Point mutations in a minibinder against an alphaproteobacterial amidophosphoribosyltransferase

The surface covered by the binder lay across two helices and their neighbouring loops in an amidophosphoribosyltransferase from Alphaproteobacteria. All structures and effects on binding described here were computed by prediction, and none was measured.

Target sequence: MGVGTKIVEGLQPLVDLVYPPRCPACGEAVASQGGLCLNCWSGIVSPEGHDIAENGESIGEKSVIAATLYNDISRKLILNFKHGGKTSLAKLLGQMMASKLPLANGDHSPLIVPVPLHRTRLWQRGYNQAALLARDLSNRHRGELLVDGLVRTKRTPSLGGLGKKERRAALNGSIAIRKSRATRLQDRRILLVDDVLTSGATSDACIAALKSGGARSVQLVCFARVVD

Starting binder, 88 residues: SAYEEFPRVAEEAFEYLGSLLFPLNNTKLFKEYQDLLREYLKSERKDMARMKQKIIDFIRYVISKGLLNEEEIQELRGFIAMLEAIPN

Folding the sequences together gives this model.
Amino acid sequence: MGVGTKIVEGLQPLVDLVYPPRCPACGEAVASQGGLCLNCWSGIVSPEGHDIAENGESIGEKSVIAATLYNDISRKLILNFKHGGKTSLAKLLGQMMASKLPLANGDHSPLIVPVPLHRTRLWQRGYNQAALLARDLSNRHRGELLVDGLVRTKRTPSLGGLGKKERRAALNGSIAIRKSRATRLQDRRILLVDDVLTSGATSDACIAALKSGGARSVQLVCFARVVD
Amino acid sequence: SAYEEFPRVAEEAFEYLGSLLFPLNNTKLFKEYQDLLREYLKSERKDMARMKQKIIDFIRYVISKGLLNEEEIQELRGFIAMLEAIPN
Repeated sequence: MGVGTKIVEGLQPLVDLVYPPRCPACGEAVASQGGLCLNCWSGIVSPEGHDIAENGESIGEKSVIAATLYNDISRKLILNFKHGGKTSLAKLLGQMMASKLPLANGDHSPLIVPVPLHRTRLWQRGYNQAALLARDLSNRHRGELLVDGLVRTKRTPSLGGLGKKERRAALNGSIAIRKSRATRLQDRRILLVDDVLTSGATSDACIAALKSGGARSVQLVCFARVVD
Repeated sequence: SAYEEFPRVAEEAFEYLGSLLFPLNNTKLFKEYQDLLREYLKSERKDMARMKQKIIDFIRYVISKGLLNEEEIQELRGFIAMLEAIPN
């Protein structure tokens, strides 16, 4: 069942017709809470090359798994998610992402790790969208949540003796594994979670930190991927 | 009237199909759904009988793929029954 909606709930009295649930992308009325309207469904783009064999097995291992390609529809969903943080929207996006992932089976269960927000954005926003999505994927049995596996480090490196270029690199946001979680990352498969993949600079930094921290492998899963 | 009932049933069916088919990861089937949905969105009242039959045929096609559990199949058969009950 896609977004957990049921067709016959709309047969409840005319009160439901007066206050219908709304499409989280465009705001049009929909039959079921948390569902997309027809125009938005018509505009969703699923990435090619992510097909699962008819028997449910993945055709190959990918470093990036995206539920959708970035377009006007997925952009509106992401923006509304960033500004609203609504439980139903996290469930919709999480379900669409989870549908691209196999169920976790004990011995090979991956750790689900969200991309950390920059400290400035966390202060402005109050929450991390990637963490909400990572939690939803864990609730859908795609792996074990490790919500604080990565952190954005405070920029207080020794700047003495550094050149301008080196200082600028050190001043860019840096990403590290959380020291107290390092043992849990050893030799583990990691699902790295973000809402949007654009240039990949942040995800590359996360992958590098996880691998040098001892992770066996890292796959990125996102709701939308920008393509060239 | 049939012209009021058909759009209500059809649109509920398309919403259910969208949330049903997207997670199946069958790109061809989802594109076929989107093509039919776009055709419906462009259709007019005079097209009702044609669109009704195309939606019924598509739902039967989806059921025939063998990708759904019994509950999902029963929901789709419910849509077929509602659409068939609408006079042409």

The binder's first two helices covered a largely nonpolar patch formed by target Leu38, Trp41, Ser42, Ile44 and Met96, while the loop between them reached target Ile52, Ser99 and Lys100. Each variant added one mutation to the incumbent, the best design up to that point, and was carried forward only if it ranked higher.

The first variant had leucine in place of Gln34, a second-helix residue that hydrogen-bonded to the backbone of target Trp41 and Ile44. It was predicted to perform on par with the incumbent. Leucine rested against target Ser42, and binder Phe22 gained contact with target Ala67, so added packing may have offset the lost hydrogen bonds.

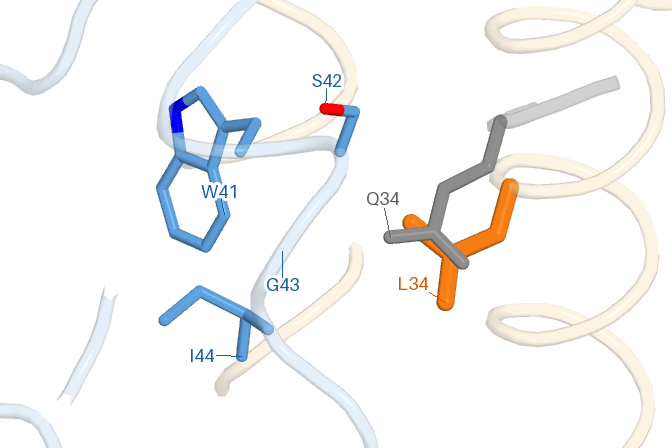
Leucine (orange) in place of Gln34 (gray), with target Trp41, Ser42, Gly43 and Ile44 in blue. Here and below, any dashes link polar atoms that lie close in one sampled model; the text follows the consensus of the predictions, so the two can differ.

Tyrosine in place of Phe30 added a hydroxyl to a second-helix ring that lay against target Trp41. The mutation loosened the binder's predicted grip. No reliable pose emerged, but burying a polar group beside the tryptophan may have been costly.

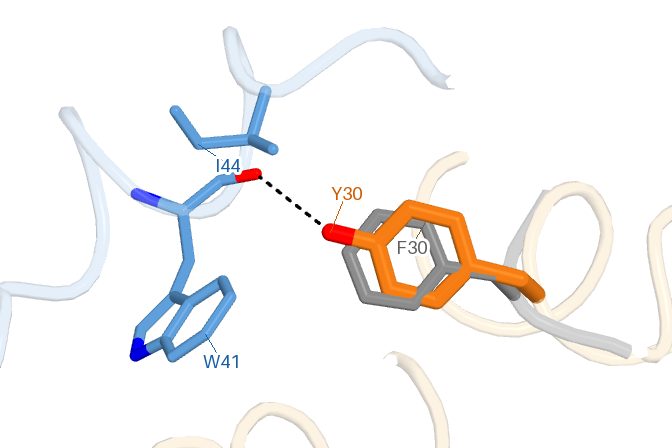
Tyrosine in place of Phe30, with target Trp41 and Ile44.

Tyrosine was put in place of Leu37, which sat in the second helix against target Leu38, Trp41 and Ser42. Predicted affinity fell sharply. The complex could not be modelled with confidence, possibly because the space among these residues was too small for an aromatic ring.

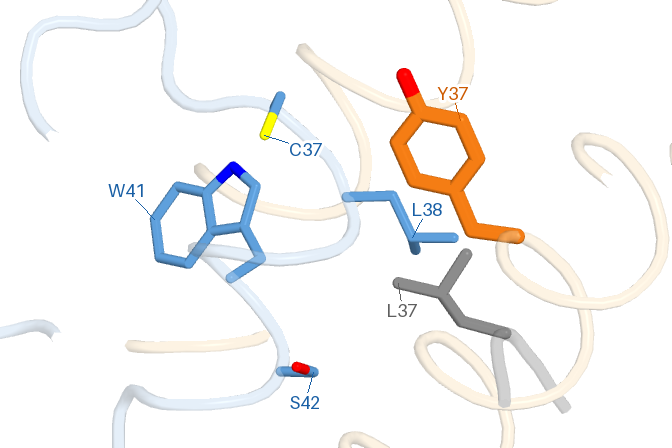
Tyrosine in place of Leu37, with target Cys37, Leu38, Trp41 and Ser42.

Leucine in place of Phe79 removed a fourth-helix ring that touched target Ile7. This made for an essentially unchanged binder in the prediction. Leucine had no consistent target contact, suggesting that the packing on Ile7 contributed little.

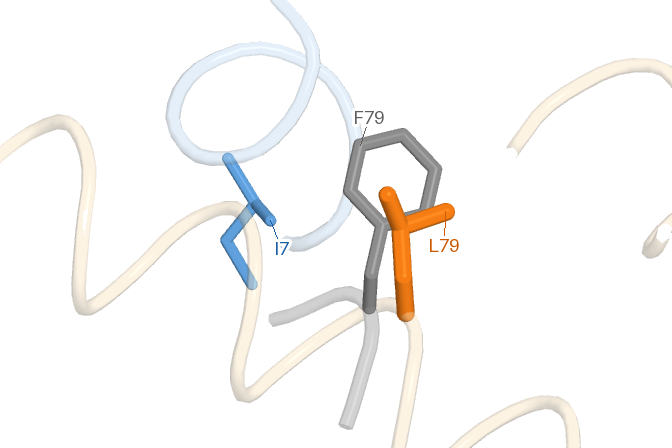
Leucine in place of Phe79, with target Ile7.

Lysine was introduced in place of Tyr33, a second-helix residue that only grazed target Trp41. Computed affinity was compromised, and the binder's placement became uncertain. So faint a contact hardly explained the loss, although the ring may have supported the binder's own packing in a way that a flexible, charged chain could not.

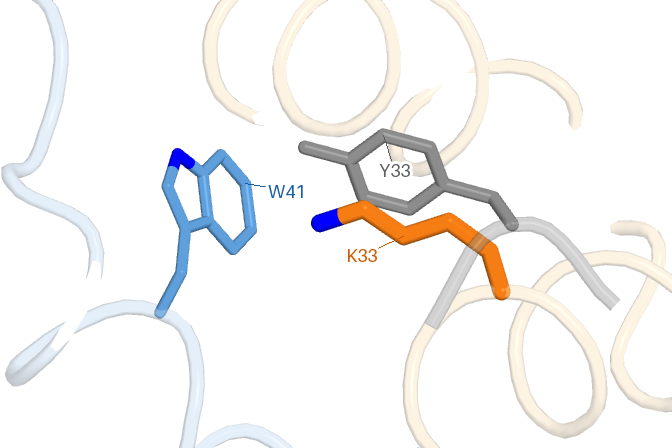
Lysine in place of Tyr33, with target Trp41.

Tyrosine in place of Glu72 altered a fourth-helix position with no persistent contact to the target. With this mutation, the target was expected to be held far more weakly. There was no dependable pose, and the contacts offered no explanation.

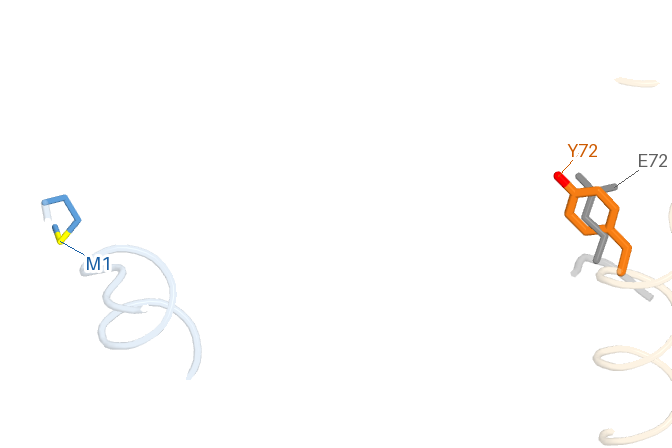
Tyrosine in place of Glu72, with target Met1.

Isoleucine in place of Phe79 put a β-branched side chain where the ring had met target Ile7. The variant was predicted to perform about as well as the incumbent. Isoleucine did not engage the target steadily, again implying a dispensable contact. Elsewhere, binder Tyr33 settled against target Trp41, and binder Glu15 lost its packing on target Leu38.

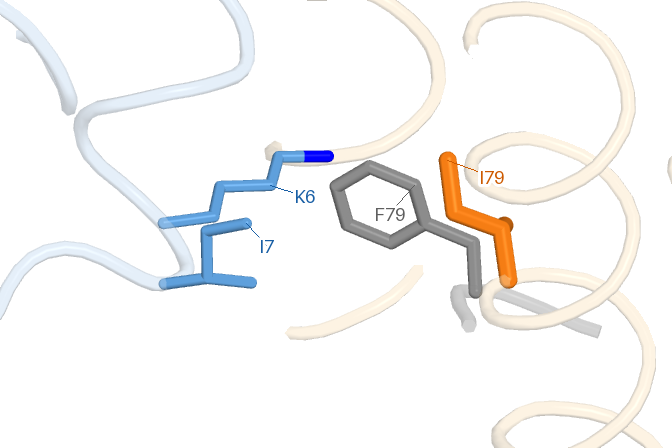
Isoleucine in place of Phe79, with target Lys6 and Ile7.

Tryptophan was tried in place of Asn25, a loop residue that packed against target Ile52 and Lys100 and hydrogen-bonded to Lys100 and the backbone of Ser99. The modelled grip loosened greatly. No trustworthy pose remained, perhaps because the loop lay too close to the target to accommodate a bulky indole.

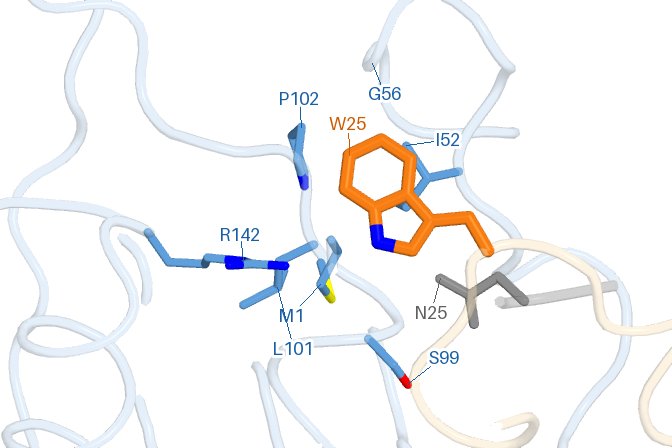
Tryptophan in place of Asn25, with target residues including Ile52, Ser99, Leu101 and Pro102.

Isoleucine in place of Tyr33 set an aliphatic side chain where the ring had brushed target Trp41. Predicted affinity dropped steeply, and the binder could not be placed reliably. Since both a charged and a nonpolar replacement had ranked lower, the tyrosine's shape may have mattered, possibly within the binder's fold.

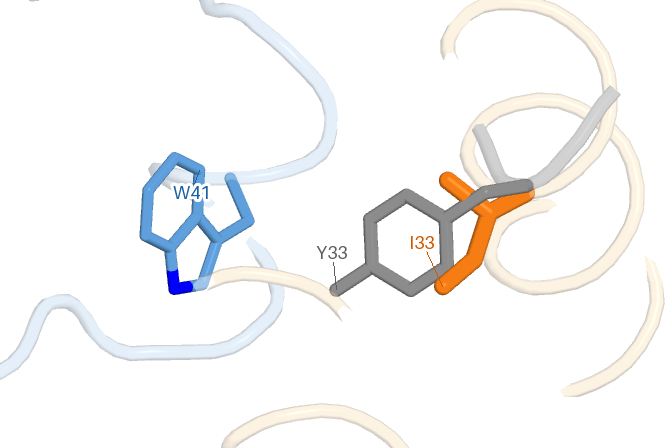
Isoleucine in place of Tyr33, laid onto the earlier design's pose, with target Trp41.

Valine in place of Phe79 left a much smaller side chain at the site facing target Ile7. The result was a binder of about the same predicted strength. Valine made no lasting target contact, binder Tyr33 packed against target Trp41, and binder Glu15 traded target Leu38 for Cys37. With three smaller residues tolerated, position 79 appeared peripheral.

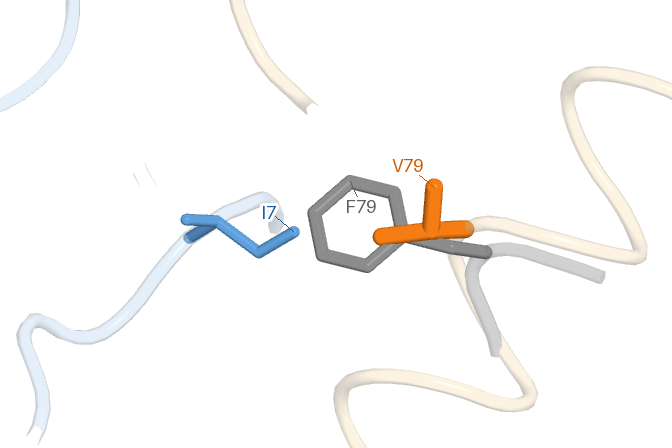
Valine in place of Phe79, with target Ile7.

Glutamine in place of Glu11 removed a negative charge from a first-helix side chain lying against target Leu38. Computed affinity was greatly improved, and this variant replaced the starting design as the incumbent. Glutamine kept the contact with Leu38, while binder Glu15 lost its own, and binder Lys31 formed a salt bridge with target Glu48. A neutral amide is cheaper to shield from water than a carboxylate of similar size, which probably suited this nonpolar spot. The distant salt bridge may also have helped.

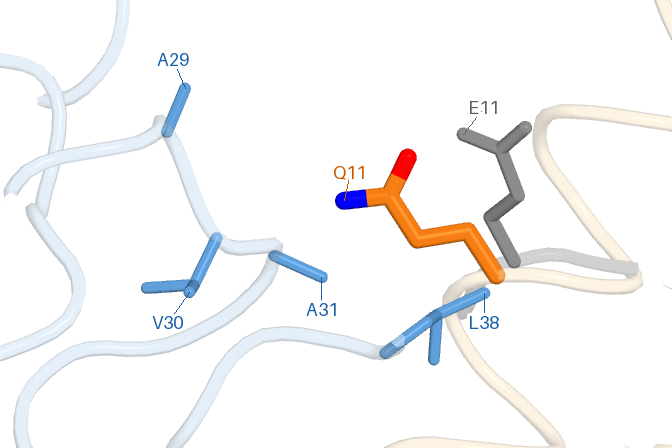
Glutamine in place of Glu11, with target Ala29, Val30, Ala31 and Leu38.

Phenylalanine in place of Leu37 was tested on the Gln11 background, at the position contacting target Leu38, Trp41 and Ser42. The target was predicted to be held much more weakly, and no convincing pose was found. Phenylalanine lacks tyrosine's hydroxyl yet fared similarly, pointing to the bulk of the ring as the shared problem.

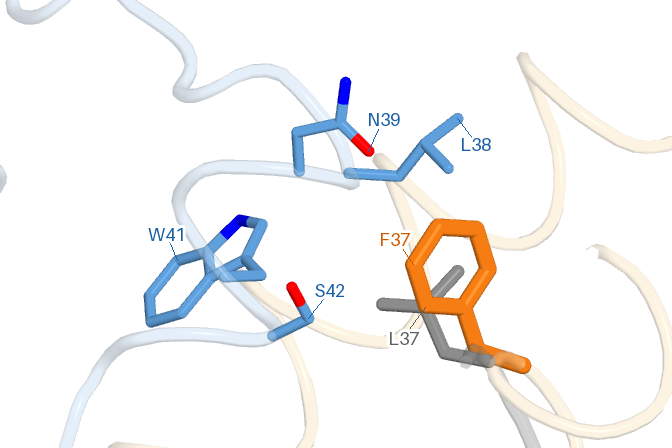
Phenylalanine in place of Leu37, with target Leu38, Asn39, Trp41 and Ser42.

Glutamine was put in place of Pro23, which touched target Ser99 from the end of the first helix. The variant performed better than the incumbent in the prediction and succeeded it, retaining Gln11. The new side chain reached target Gln95 as well as Ser99. Binder Phe22 gained contact with target Ala67 and binder Phe30 with target Ile44, although binder Asn25 lost its hydrogen bond to the Ser99 backbone. A longer polar side chain plausibly suited this polar edge of the target helix, and removing proline's backbone constraint may have let the nearby rings settle closer.

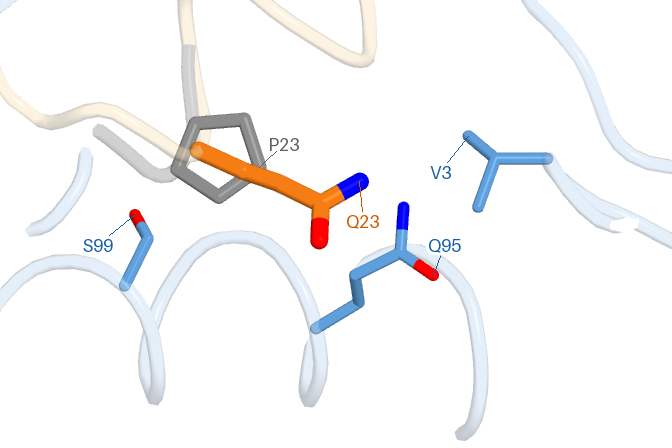
Glutamine in place of Pro23, with target Val3, Gln95 and Ser99.

Tryptophan in place of Glu15 changed a first-helix residue that lay against target Val30 and Ala31 and hydrogen-bonded to the backbone of Ala31 and Ser32. The predicted grip became far looser. Tryptophan instead touched target Gly35 and bonded to the backbone of target Leu36, while binder Tyr40 lost contact with target Leu38. A carboxylate can accept hydrogen bonds from backbone amides and an indole cannot, so the mutation probably removed an anchor on this target loop.

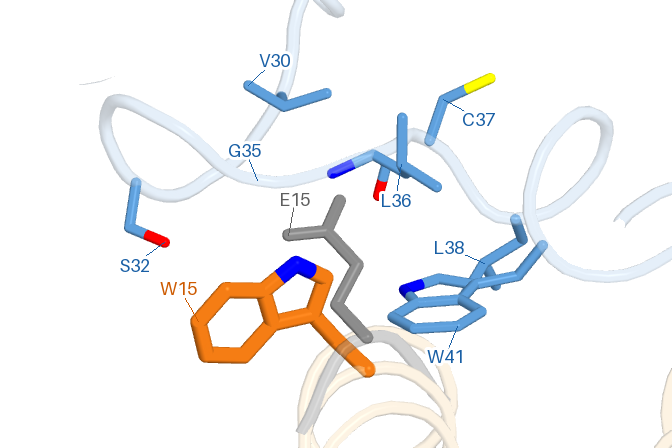
Tryptophan in place of Glu15, with target residues including Val30, Ser32, Gly35, Leu36 and Leu38.

Leucine in place of Phe14 shrank a first-helix side chain that packed against target Leu38. Predicted affinity stayed about the same. Leucine preserved the contact, and binder Glu15 also reached Leu38, suggesting that nonpolar packing sufficed here without an aromatic ring.

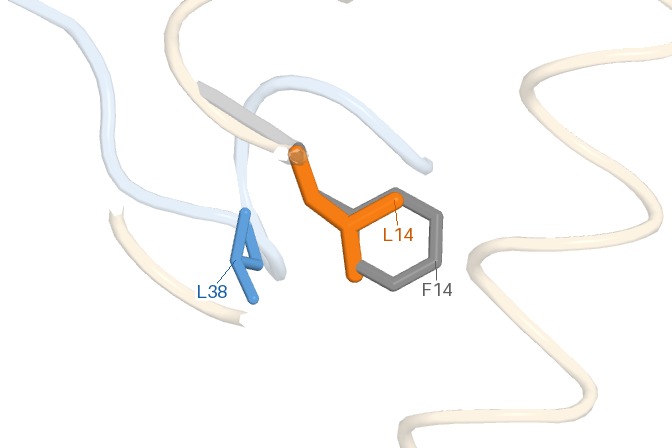
Leucine in place of Phe14, with target Leu38.

Alanine in place of Leu37 cut back the side chain lying among target Leu38, Trp41 and Ser42. This made for a binder of roughly equal computed strength. Alanine only skimmed Leu38 and Ser42, but binder Glu15, Ser19 and Thr27 gained contacts with target Cys37, Trp41 and Glu48, respectively. The interface apparently adjusted to a gap here more readily than to either aromatic ring.

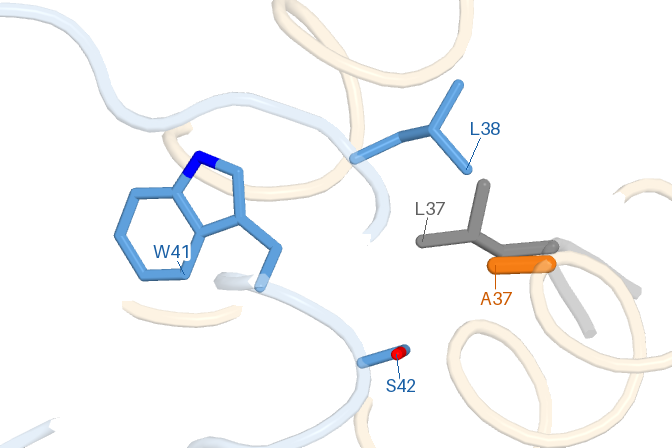
Alanine in place of Leu37, with target Leu38, Trp41 and Ser42.

Glycine was introduced in place of Asn25, which in the incumbent hydrogen-bonded to the target's His50 backbone and both bonded to and packed against target Lys100. Predicted affinity was approximately conserved. Glycine lightly touched target Asp51, Ile52 and Ser99, and new hydrogen bonds joined the binder's Phe22 backbone to target Ser99 and binder Thr27 to target Ser46. Binder Phe22, Gln23 and Leu41 lost their respective contacts with target Ala67, Ser99 and Asn39. A more flexible loop may have allowed compensating bonds, whereas tryptophan had presumably crowded the site.

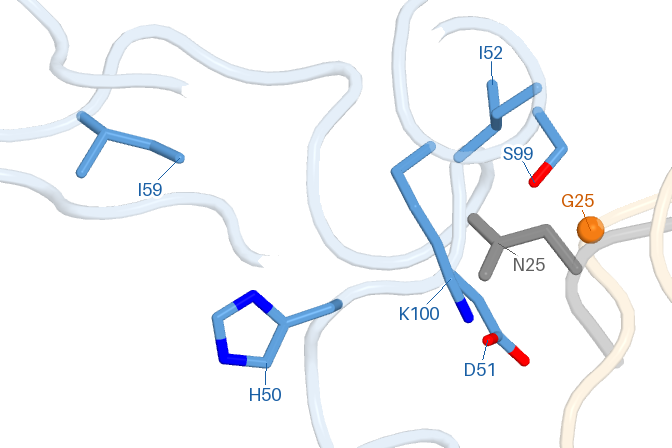
Glycine in place of Asn25, with target residues including His50, Asp51, Ile52, Ser99 and Lys100.

Tyrosine in place of Gly18 added a large side chain where the first helix made only glancing contact with target Trp41. Had it been adopted, the target would be expected to be held far more weakly. The pose was unresolved, but glycine had probably left room for Trp41 that the ring would have obstructed.

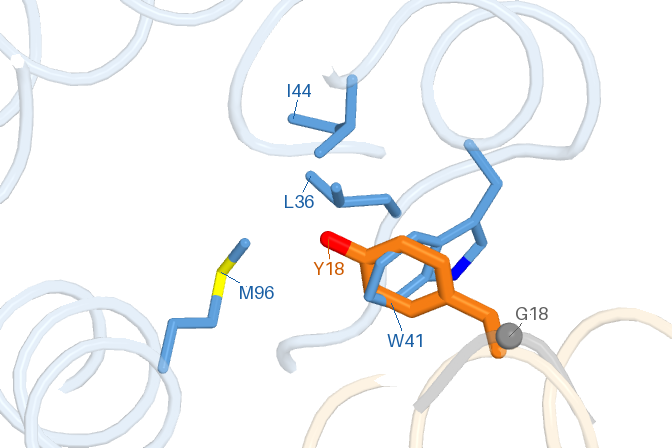
Tyrosine in place of Gly18, laid onto the earlier design's pose, with target Leu36, Trp41, Ile44 and Met96.

The best design overall carried glutamine in place of both Glu11 and Pro23. Its predicted binding was far better than that of the starting design, and its interface was modelled with confidence.

Final sequence: SAYEEFPRVAQEAFEYLGSLLFQLNNTKLFKEYQDLLREYLKSERKDMARMKQKIIDFIRYVISKGLLNEEEIQELRGFIAMLEAIPN

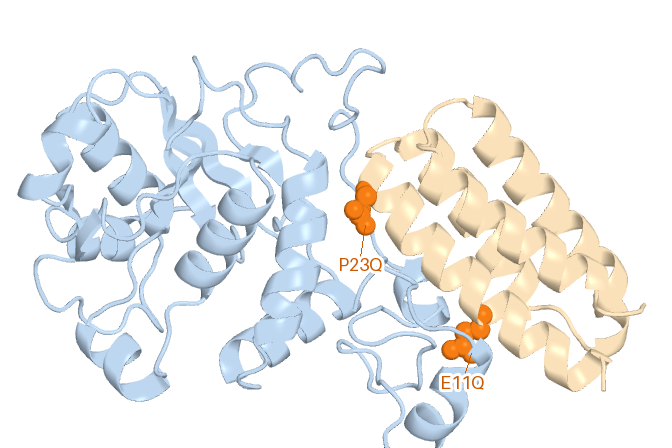
The final complex, with the target in pale blue, the binder in pale orange, and the side chains of binder Gln11 and Gln23 as orange spheres.

Taken together, the predictions favored a binder that covered the target's nonpolar patch with hydrophobic side chains. Binder Phe14, Leu37, Tyr40 and Leu41 surrounded target Leu38, while binder Phe22 and Phe30 covered target Trp41 and Ile44. Around this core, they favored a neutral amide at binder position 11, which in the final model also bonded to the target's Ala29 backbone, a hydrogen-bond acceptor such as glutamate at 15, and glutamine over proline at 23. Binder Thr27, Lys31 and Arg38 added polar links, although their roles, like those of Phe22, Tyr40 and Leu41, were not tested by mutation.

Leucine at binder position 14 or 34, glycine at 25, alanine at 37 and smaller aliphatic residues at 79 were each tolerated without predicted gain. The predictions favored keeping Phe30, Tyr33 and Glu72, and avoiding a negative charge at position 11 and large aromatic side chains at positions 15, 18, 25 and 37.